Student: The target is a bacterial HTH hxlR-type domain-containing protein.

Target sequence: MTKKLDYEYCKAAPMLEWMGNKWALVVLLKVSENEPVRFNELYRTIPAISEKVLSQVLRQLYTDGILDRQLYPDVPPRVEYSVSDFGKTLLPHVKALINWGRENFDQIMSNRQKNQN

Starting minibinder: MEELREDIKRLLEEGPTRESARELFVKQFKKFVEEYGEDVDVESFLAYLSPEEKRLLAELAIEIFGGPDEGPDLIDDAAEEARAELRAERAR

Predicted complex (target, then binder):
């Protein structure tokens, strides 16, 4: 962000940063559907994601306060994820965006075919 | 995790590289999974480290990357590799 960006969008930069990972919204929704949930439980629900990418996405969502990460004093410590109260304010917007994608899937694919020749 | 502490100290003395650090953490994460089962993850591993081990990990990250924030990324890479090796071993 080195030049005059339209400042109307600059405060969205933290969100745009983690949304750059195609898995970010899927991970958030999967946590919301399975909370509280451990890493390996999540991993098994998301085919094709790598363990590294899942870990990176979870850490980013926790760092931005969208997920809670709970440590339990087991040996070794057990770690569980859930959507934070703050993250719950985001969920309706994510669900709306995903629903738009589902409702318009056929149109998007038709447009792609047409514009590819 | 006495072995981990000494291994990190030795790497710091020798001049650590991304590769040597990754190899160390692949070994250590494999042992962690073997000891505690496949339900553990990188955050469990990081939380299990003693305060001294966390400090040494931060020093290692500074030496390799110029800052402490990249330590978890190194461990993420190592954990993925360690799990792949364990899966290959169990497929035999």
């Amino acid at each position: 962000m080195t030049k005059k960006l339209d400042y109307e969008y600059c405060k969205a930069a933290p969100m745009l940063e983690w949304m750059g990972n195609k898995w970010a919204l899927v991970v958030l929704l999967k946590v919301s559907e399975n909370e509280p949930v451990r890493f390996n439980e999540l991993y098994r629900t998301i085919p094709a994601i790598s363990e590294k990418v899942l870990s990176q996405v979870l850490r980013q969502l926790y760092t931005d306060g969208i997920l809670d990460r709970q440590l339990y004093p087991d040996v070794p410590p057990r770690v569980e994820y859930s959507v934070s109260d703050f993250g719950k304010t985001l969920l309706p917007h994510v669900k709306a965006l995903i629903n738009w994608g589902r409702e318009n899937f056929d149109q998007i694919m038709s447009n792609r075919q047409k514009n590819q020749n | 995790m006495e072995e981990l502490r000494e291994d990190i100290k030795r790497l710091l003395e020798e001049g650590p590289t991304r590769e040597s650090a990754r190899e160390l953490f692949v070994k250590q994460f494999k042992k962690f999974v073997e000891e505690y089962g496949e339900d553990v993850d990188v955050e469990s591993f990081l939380a299990y480290l003693s305060p001294e081990e966390k400090r040494l990990l931060a020093e290692l990250a500074i030496e390799i990357f110029g800052g402490p924030d990249e330590g978890p990324d190194l461990i993420d890479d190592a954990a993925e590799e360690a799990r792949a090796e364990l899966r290959a071993e169990r497929a035999r």

Tutor: All structures and binding effects here are model predictions, so experiments might show something different.

Student: I'm planning to introduce I75→V + D76→F into the binder. What happens to binding?

Tutor: Predicted binding increases, and this candidate becomes the reference. On binder helix 5, position 76 trades a hydrogen bond to target S55 and a salt bridge to R59 for packing against target F39, E51 and S55. Binder loop residue D41 also gains hydrogen bonds to the target backbone. Position 75 makes no lasting contact either way, though neither swap is tested alone.

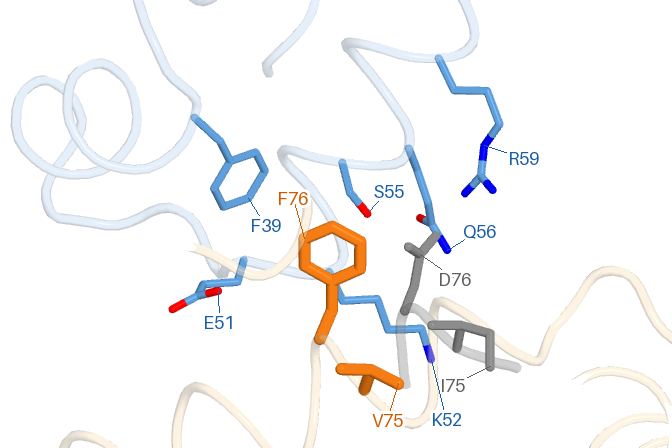
Binder I75→V + D76→F near target F39, E51, S55 and R59, with old side chains gray, new ones orange and target residues blue. In every panel, a dashed line is a polar contact in that particular model; the text counts only contacts that most of the models share.

Student: Should I expect D39→Y + D41→W + F76→T to leave binding intact, or change it?

Tutor: Expect a change, much for the worse, with no reliable binding pose. In the reference, binder D39 pairs with target R38 and R44, while D41 hydrogen-bonds to the backbone of target F39 and N40. Large aromatics probably suit this polar loop poorly, but the F76 ring is removed too, so the cause is uncertain.

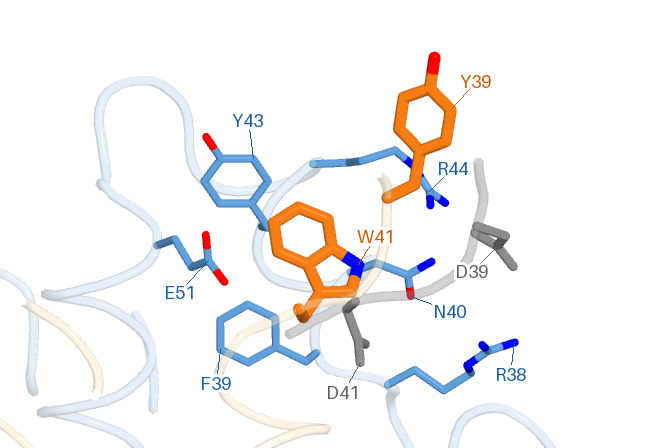
Binder D39→Y + D41→W near target R38, F39, N40 and R44.

Student: Is E43→Q + F76→L likely to be harmful to binding?

Tutor: Yes, it is predicted to be harmful. E43, on binder helix 3, forms a salt bridge with target R69. Glutamine hydrogen-bonds there but lacks the charge. Binder L76 lies against target K52 and S55, losing touch with F39 and E51. Either swap could be responsible.

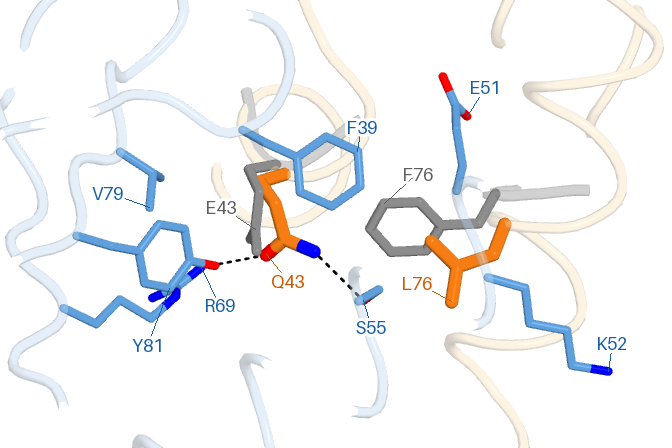
Binder E43→Q + F76→L near target F39, K52, S55, R69 and Y81.

Student: What happens to binding if I introduce D41→Y alone?

Tutor: Predicted binding drops sharply, and no convincing complex forms. Binder D41 nestles against target F39 and N40 and hydrogen-bonds to their backbone. A short carboxylate is well suited to accepting such bonds, and a bulky ring probably cannot take its place.

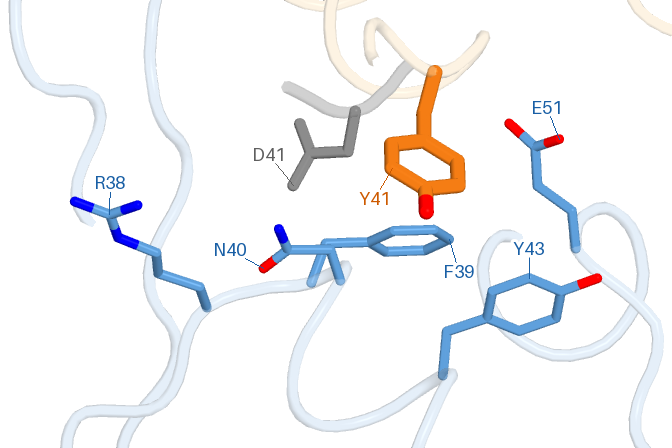
Binder D41→Y near target R38, F39 and N40.

Student: Should I expect Y36→W + E43→F + R83→Y to preserve binding, or change it?

Tutor: The prediction is a large change for the worse, with no dependable pose. In the reference, binder Y36 rests on target P76, binder E43 bonds to target R69 and Y81, and binder R83 bonds to target N40 and E51. Aromatics cannot reproduce the salt bridges of E43 and R83, a plausible cost, though the swaps cannot be separated.

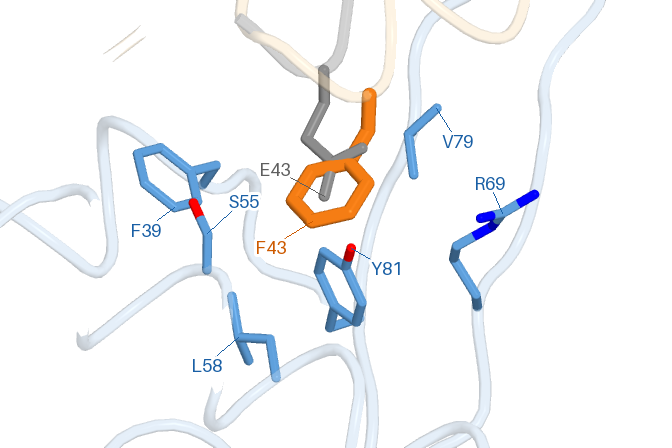
Binder E43→F near target F39, R69, V79 and Y81.

Student: Is E38→D + Y48→D + D73→F likely to hurt?

Tutor: No, it is predicted to help, and this becomes the reference. On binder helix 5, F73 gives up aspartate's salt bridge with target R59 and lies across S55, Q56 and R59. Binder D69 and E70 now engage that arginine. Binder position 48 keeps contact with target P77 but loses V75 and P76, while binder position 38 still only grazes target N40. No single swap can claim the gain.

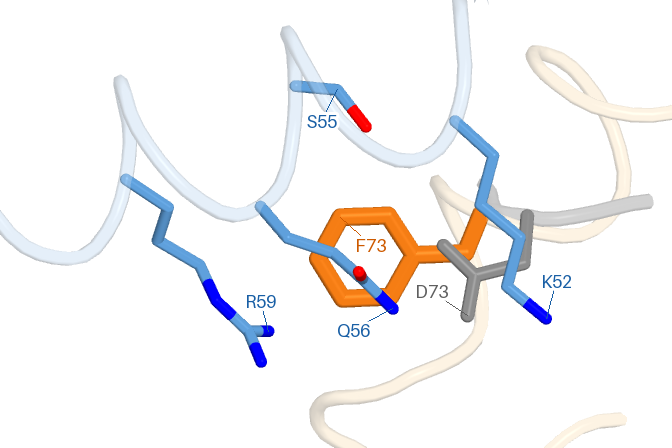
Binder D73→F near target K52, S55, Q56 and R59.

Student: I'm planning E43→V + F76→V. What happens to binding?

Tutor: Predicted binding decreases. Binder V43 still touches target F39 and V79, but cannot make the salt bridge to R69 or the hydrogen bond to Y81. Binder V76 loses target F39 and picks up K52. Both candidates with these positions changed together suggest that the charge at 43 matters, without isolating it.

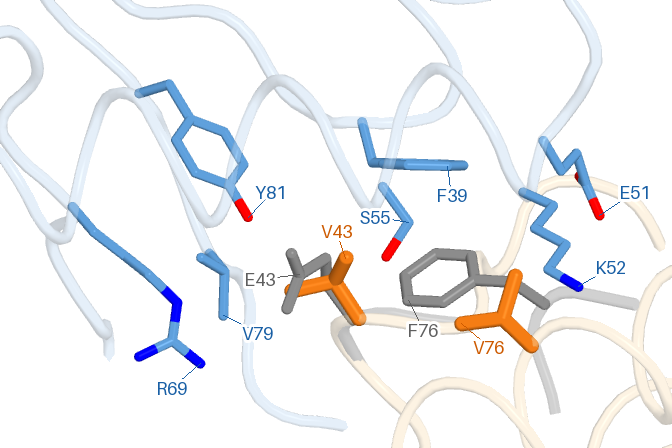
Binder E43→V + F76→V near target F39, K52, R69, V79 and Y81.

Student: Would D41→R + F76→I + E80→D leave binding intact, or change it?

Tutor: It changes greatly for the worse in the prediction, leaving no trustworthy pose. In this reference, binder D41 also pairs with target R38, which arginine would tend to repel. Shortening binder E80 could cost its hydrogen bond to target Y43, and isoleucine removes the ring at 76. Any of these may contribute.

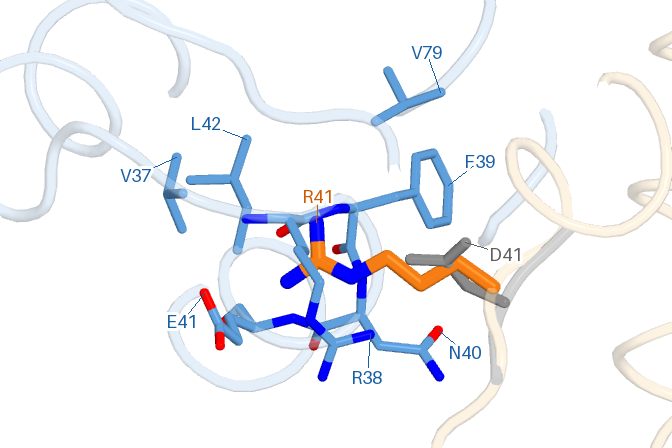
Binder D41→R overlaid on the reference pose, near target R38, F39 and N40.

Student: Is D39→N + F73→R likely to be harmful?

Tutor: Yes, the model expects harm. Binder N39 keeps a backbone hydrogen bond to target R38 but loses the salt bridges to R38 and R44. Binder R73 abandons the phenylalanine's packing and sits near the positive target K52. Both swaps make the binder more positive beside basic residues, which may explain the loss.

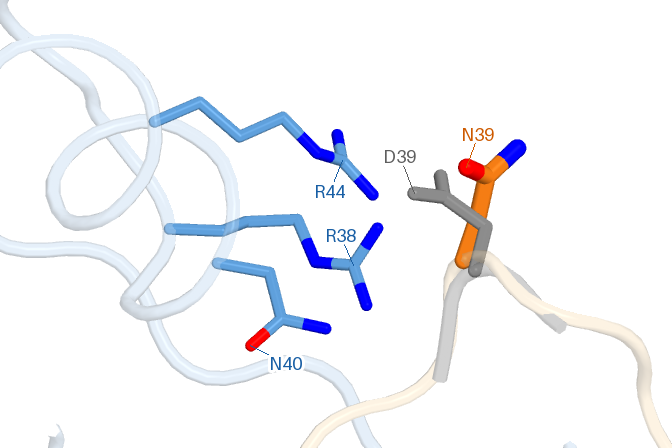
Binder D39→N near target R38, N40 and R44.

Student: What happens if I introduce F73→D, restoring the original residue?

Tutor: Predicted binding stays about the same, and the reference is kept. Binder D73 touches target K52 and regains its salt bridge to R59, apparently offsetting the lost ring contacts. So the earlier gain may owe more to E38→D or Y48→D, although their contacts do not show why.

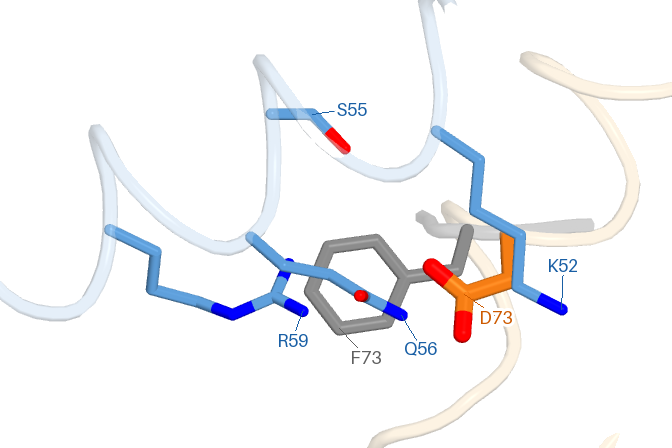
Binder F73→D near target K52, S55, Q56 and R59.

Student: Should I expect F32→V + A79→R + E80→I to maintain binding, or change it?

Tutor: Expect it to become far worse, with no credible pose. Binder F32 packs against target P76, which valine may not reach. Binder A79 only brushes target E51, leaving arginine's effect unclear. Isoleucine cannot make binder E80's side-chain hydrogen bond to target Y43. The blame cannot be divided among them.

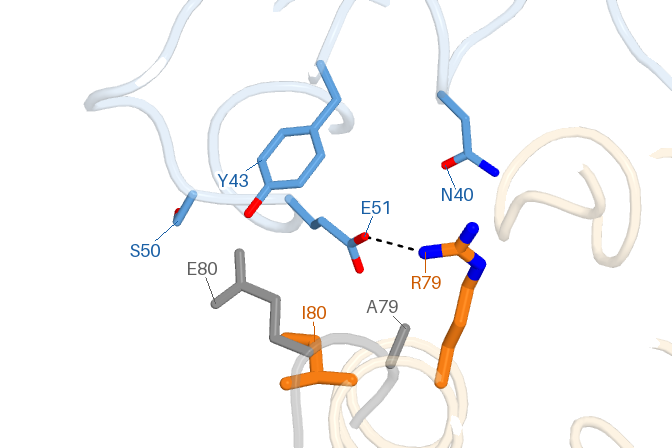
Binder A79→R + E80→I near target Y43, S50 and E51.

Student: Is D41→L likely to harm binding?

Tutor: Yes, severely in the prediction, which finds no reliable pose. Leucine is much closer to aspartate in size than tyrosine is, yet its side chain can neither hydrogen-bond to the backbone of target F39 and N40 nor pair with R38. Binder position 41 therefore seems to need the polar chemistry as well as the fit.

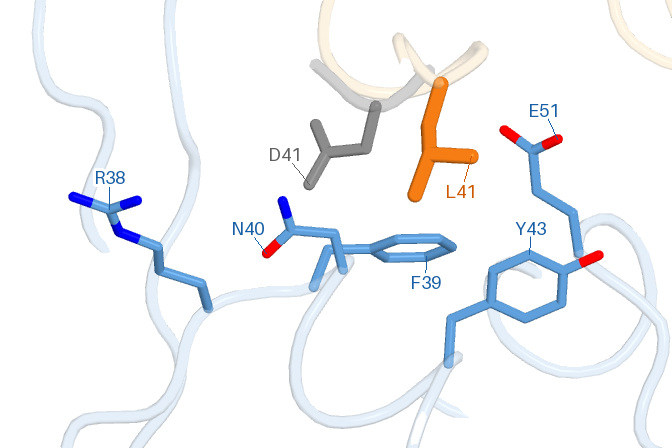
Binder D41→L near target R38, F39 and N40.

Student: I'm planning to introduce F76→A. What happens to binding?

Tutor: Predicted binding increases greatly, making this the reference. Binder A76 touches only target E51, while binder V42 now packs against target F39, where the ring was. Binder E80 also loses an unfavorable close approach to the like-charged target E51. Removing bulk may let the binder settle better. Leucine and valine at 76 also allowed the V42 contact, but came with swaps at 43 that could have masked a benefit.

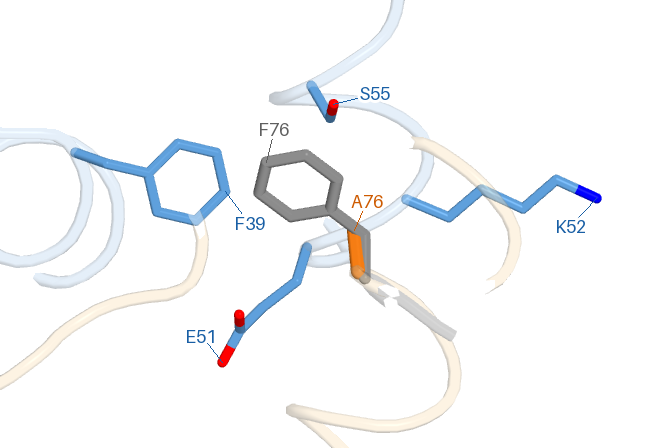
Binder F76→A near target F39, E51, K52 and S55.

Student: Should I expect F73→R by itself to leave binding intact, or change it?

Tutor: Predicted binding changes much for the worse, and no convincing pose remains. Binder F73 lies across target K52, S55, Q56 and R59. Since aspartate was tolerated here earlier, losing the ring is probably not the whole explanation. Placing a positive charge between lysine and arginine is the likelier problem.

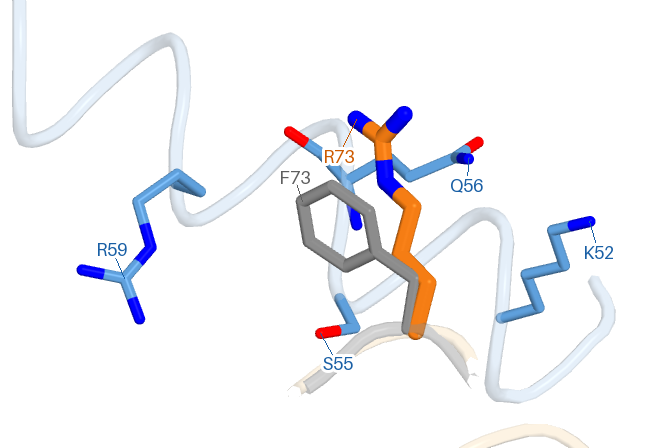
Binder F73→R overlaid on the reference pose, near target K52, S55, Q56 and R59.

Student: Is D39→E + E80→A likely to be harmful?

Tutor: Yes, it is predicted to weaken binding. The longer binder E39 keeps the salt bridge to target R44 but loses the one to R38. Binder A80 still touches target E51, but gives up hydrogen bonds to Y43 and the E51 backbone. Either loss could matter.

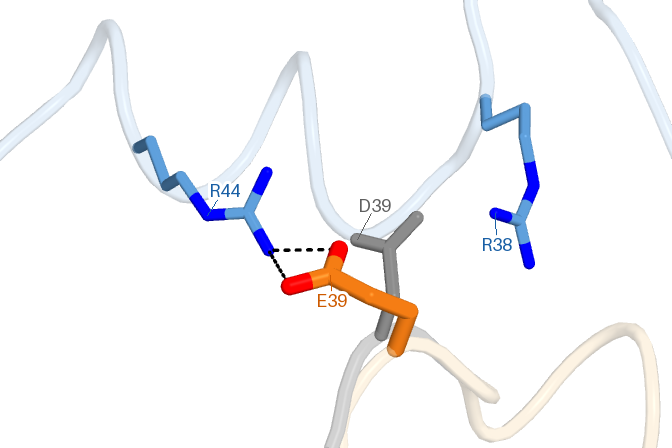
Binder D39→E near target R38 and R44.

Student: What happens to binding with Y36→E?

Tutor: Predicted binding falls steeply, with no dependable pose. Y36, on binder helix 2, covers target V75 and P76, and a charged glutamate is a poor partner for that nonpolar loop. The candidate containing tryptophan here also fared badly, but its other swaps leave open whether another ring would serve.

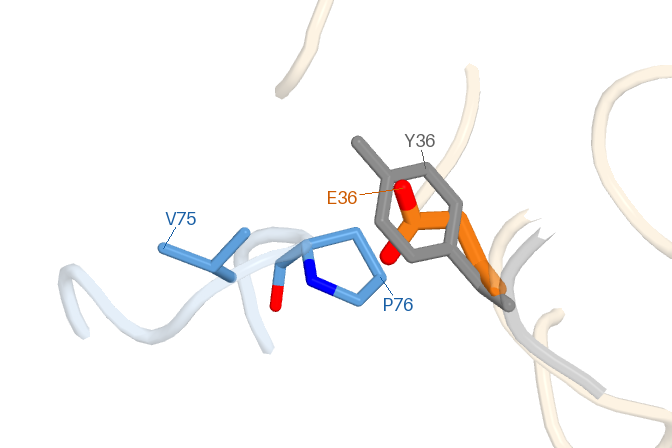
Binder Y36→E overlaid on the reference pose, near target V75 and P76.

Student: Would E70→L + P72→L leave binding intact, or change it?

Tutor: It is predicted to get far worse. On binder helix 5, E70 only skims target Q56, and L70 makes no lasting contact. Binder L72 packs against target S55 and R59, where proline merely grazed S55. Elsewhere, binder V42 loses target F39 and binder E80 loses its bond to target Y43. The helix may shift, but these contacts do not fully explain so large a drop.

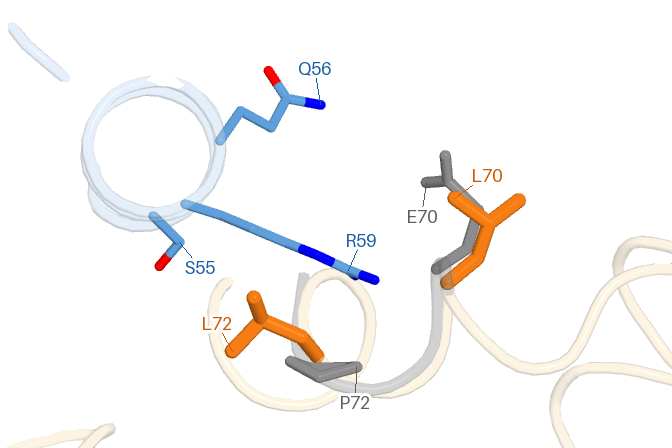
Binder E70→L + P72→L near target S55, Q56 and R59.

Student: Which design is best overall?

Tutor: The F76→A candidate, which is predicted to bind far better than the start. Altogether it carries E38→D + Y48→D + D73→F + I75→V + D76→A.

Final sequence: MEELREDIKRLLEEGPTRESARELFVKQFKKFVEEYGDDVDVESFLADLSPEEKRLLAELAIEIFGGPDEGPFLVADAAEEARAELRAERAR

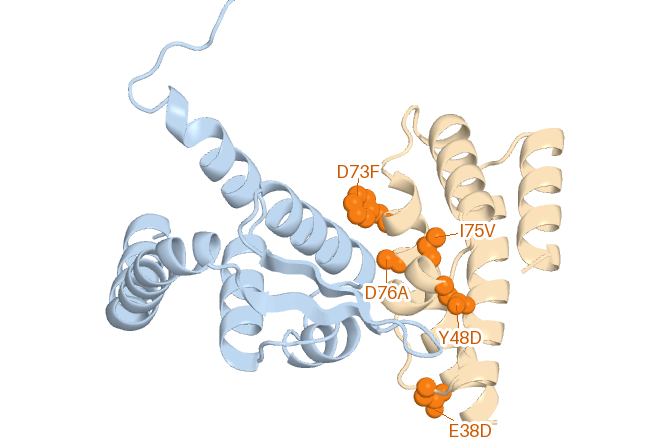
The whole final complex, with the target pale blue, the binder pale orange and side chains that differ from the start as orange spheres.

Student: What does this target want from a binder?

Tutor: The predictions favor aspartate at binder 41, bonding to target R38 and the backbone of F39 and N40, and an aromatic at binder 36, covering target V75 and P76. They favor a small alanine at binder 76, which appears to leave room for binder V42 against target F39. Binder 73 accepts phenylalanine or aspartate beside target K52 and R59.

With less certainty, because their swaps came in groups, they favor keeping binder D39 for target R38 and R44, binder E43 for target R69 and Y81, binder E80 for target Y43, binder R83 for target E51, and binder F32 for target P76.

The choices they disfavor are aromatic or greasy side chains at binder 41, glutamate at 36, positive charge at 73, and leucines at 70 and 72 together.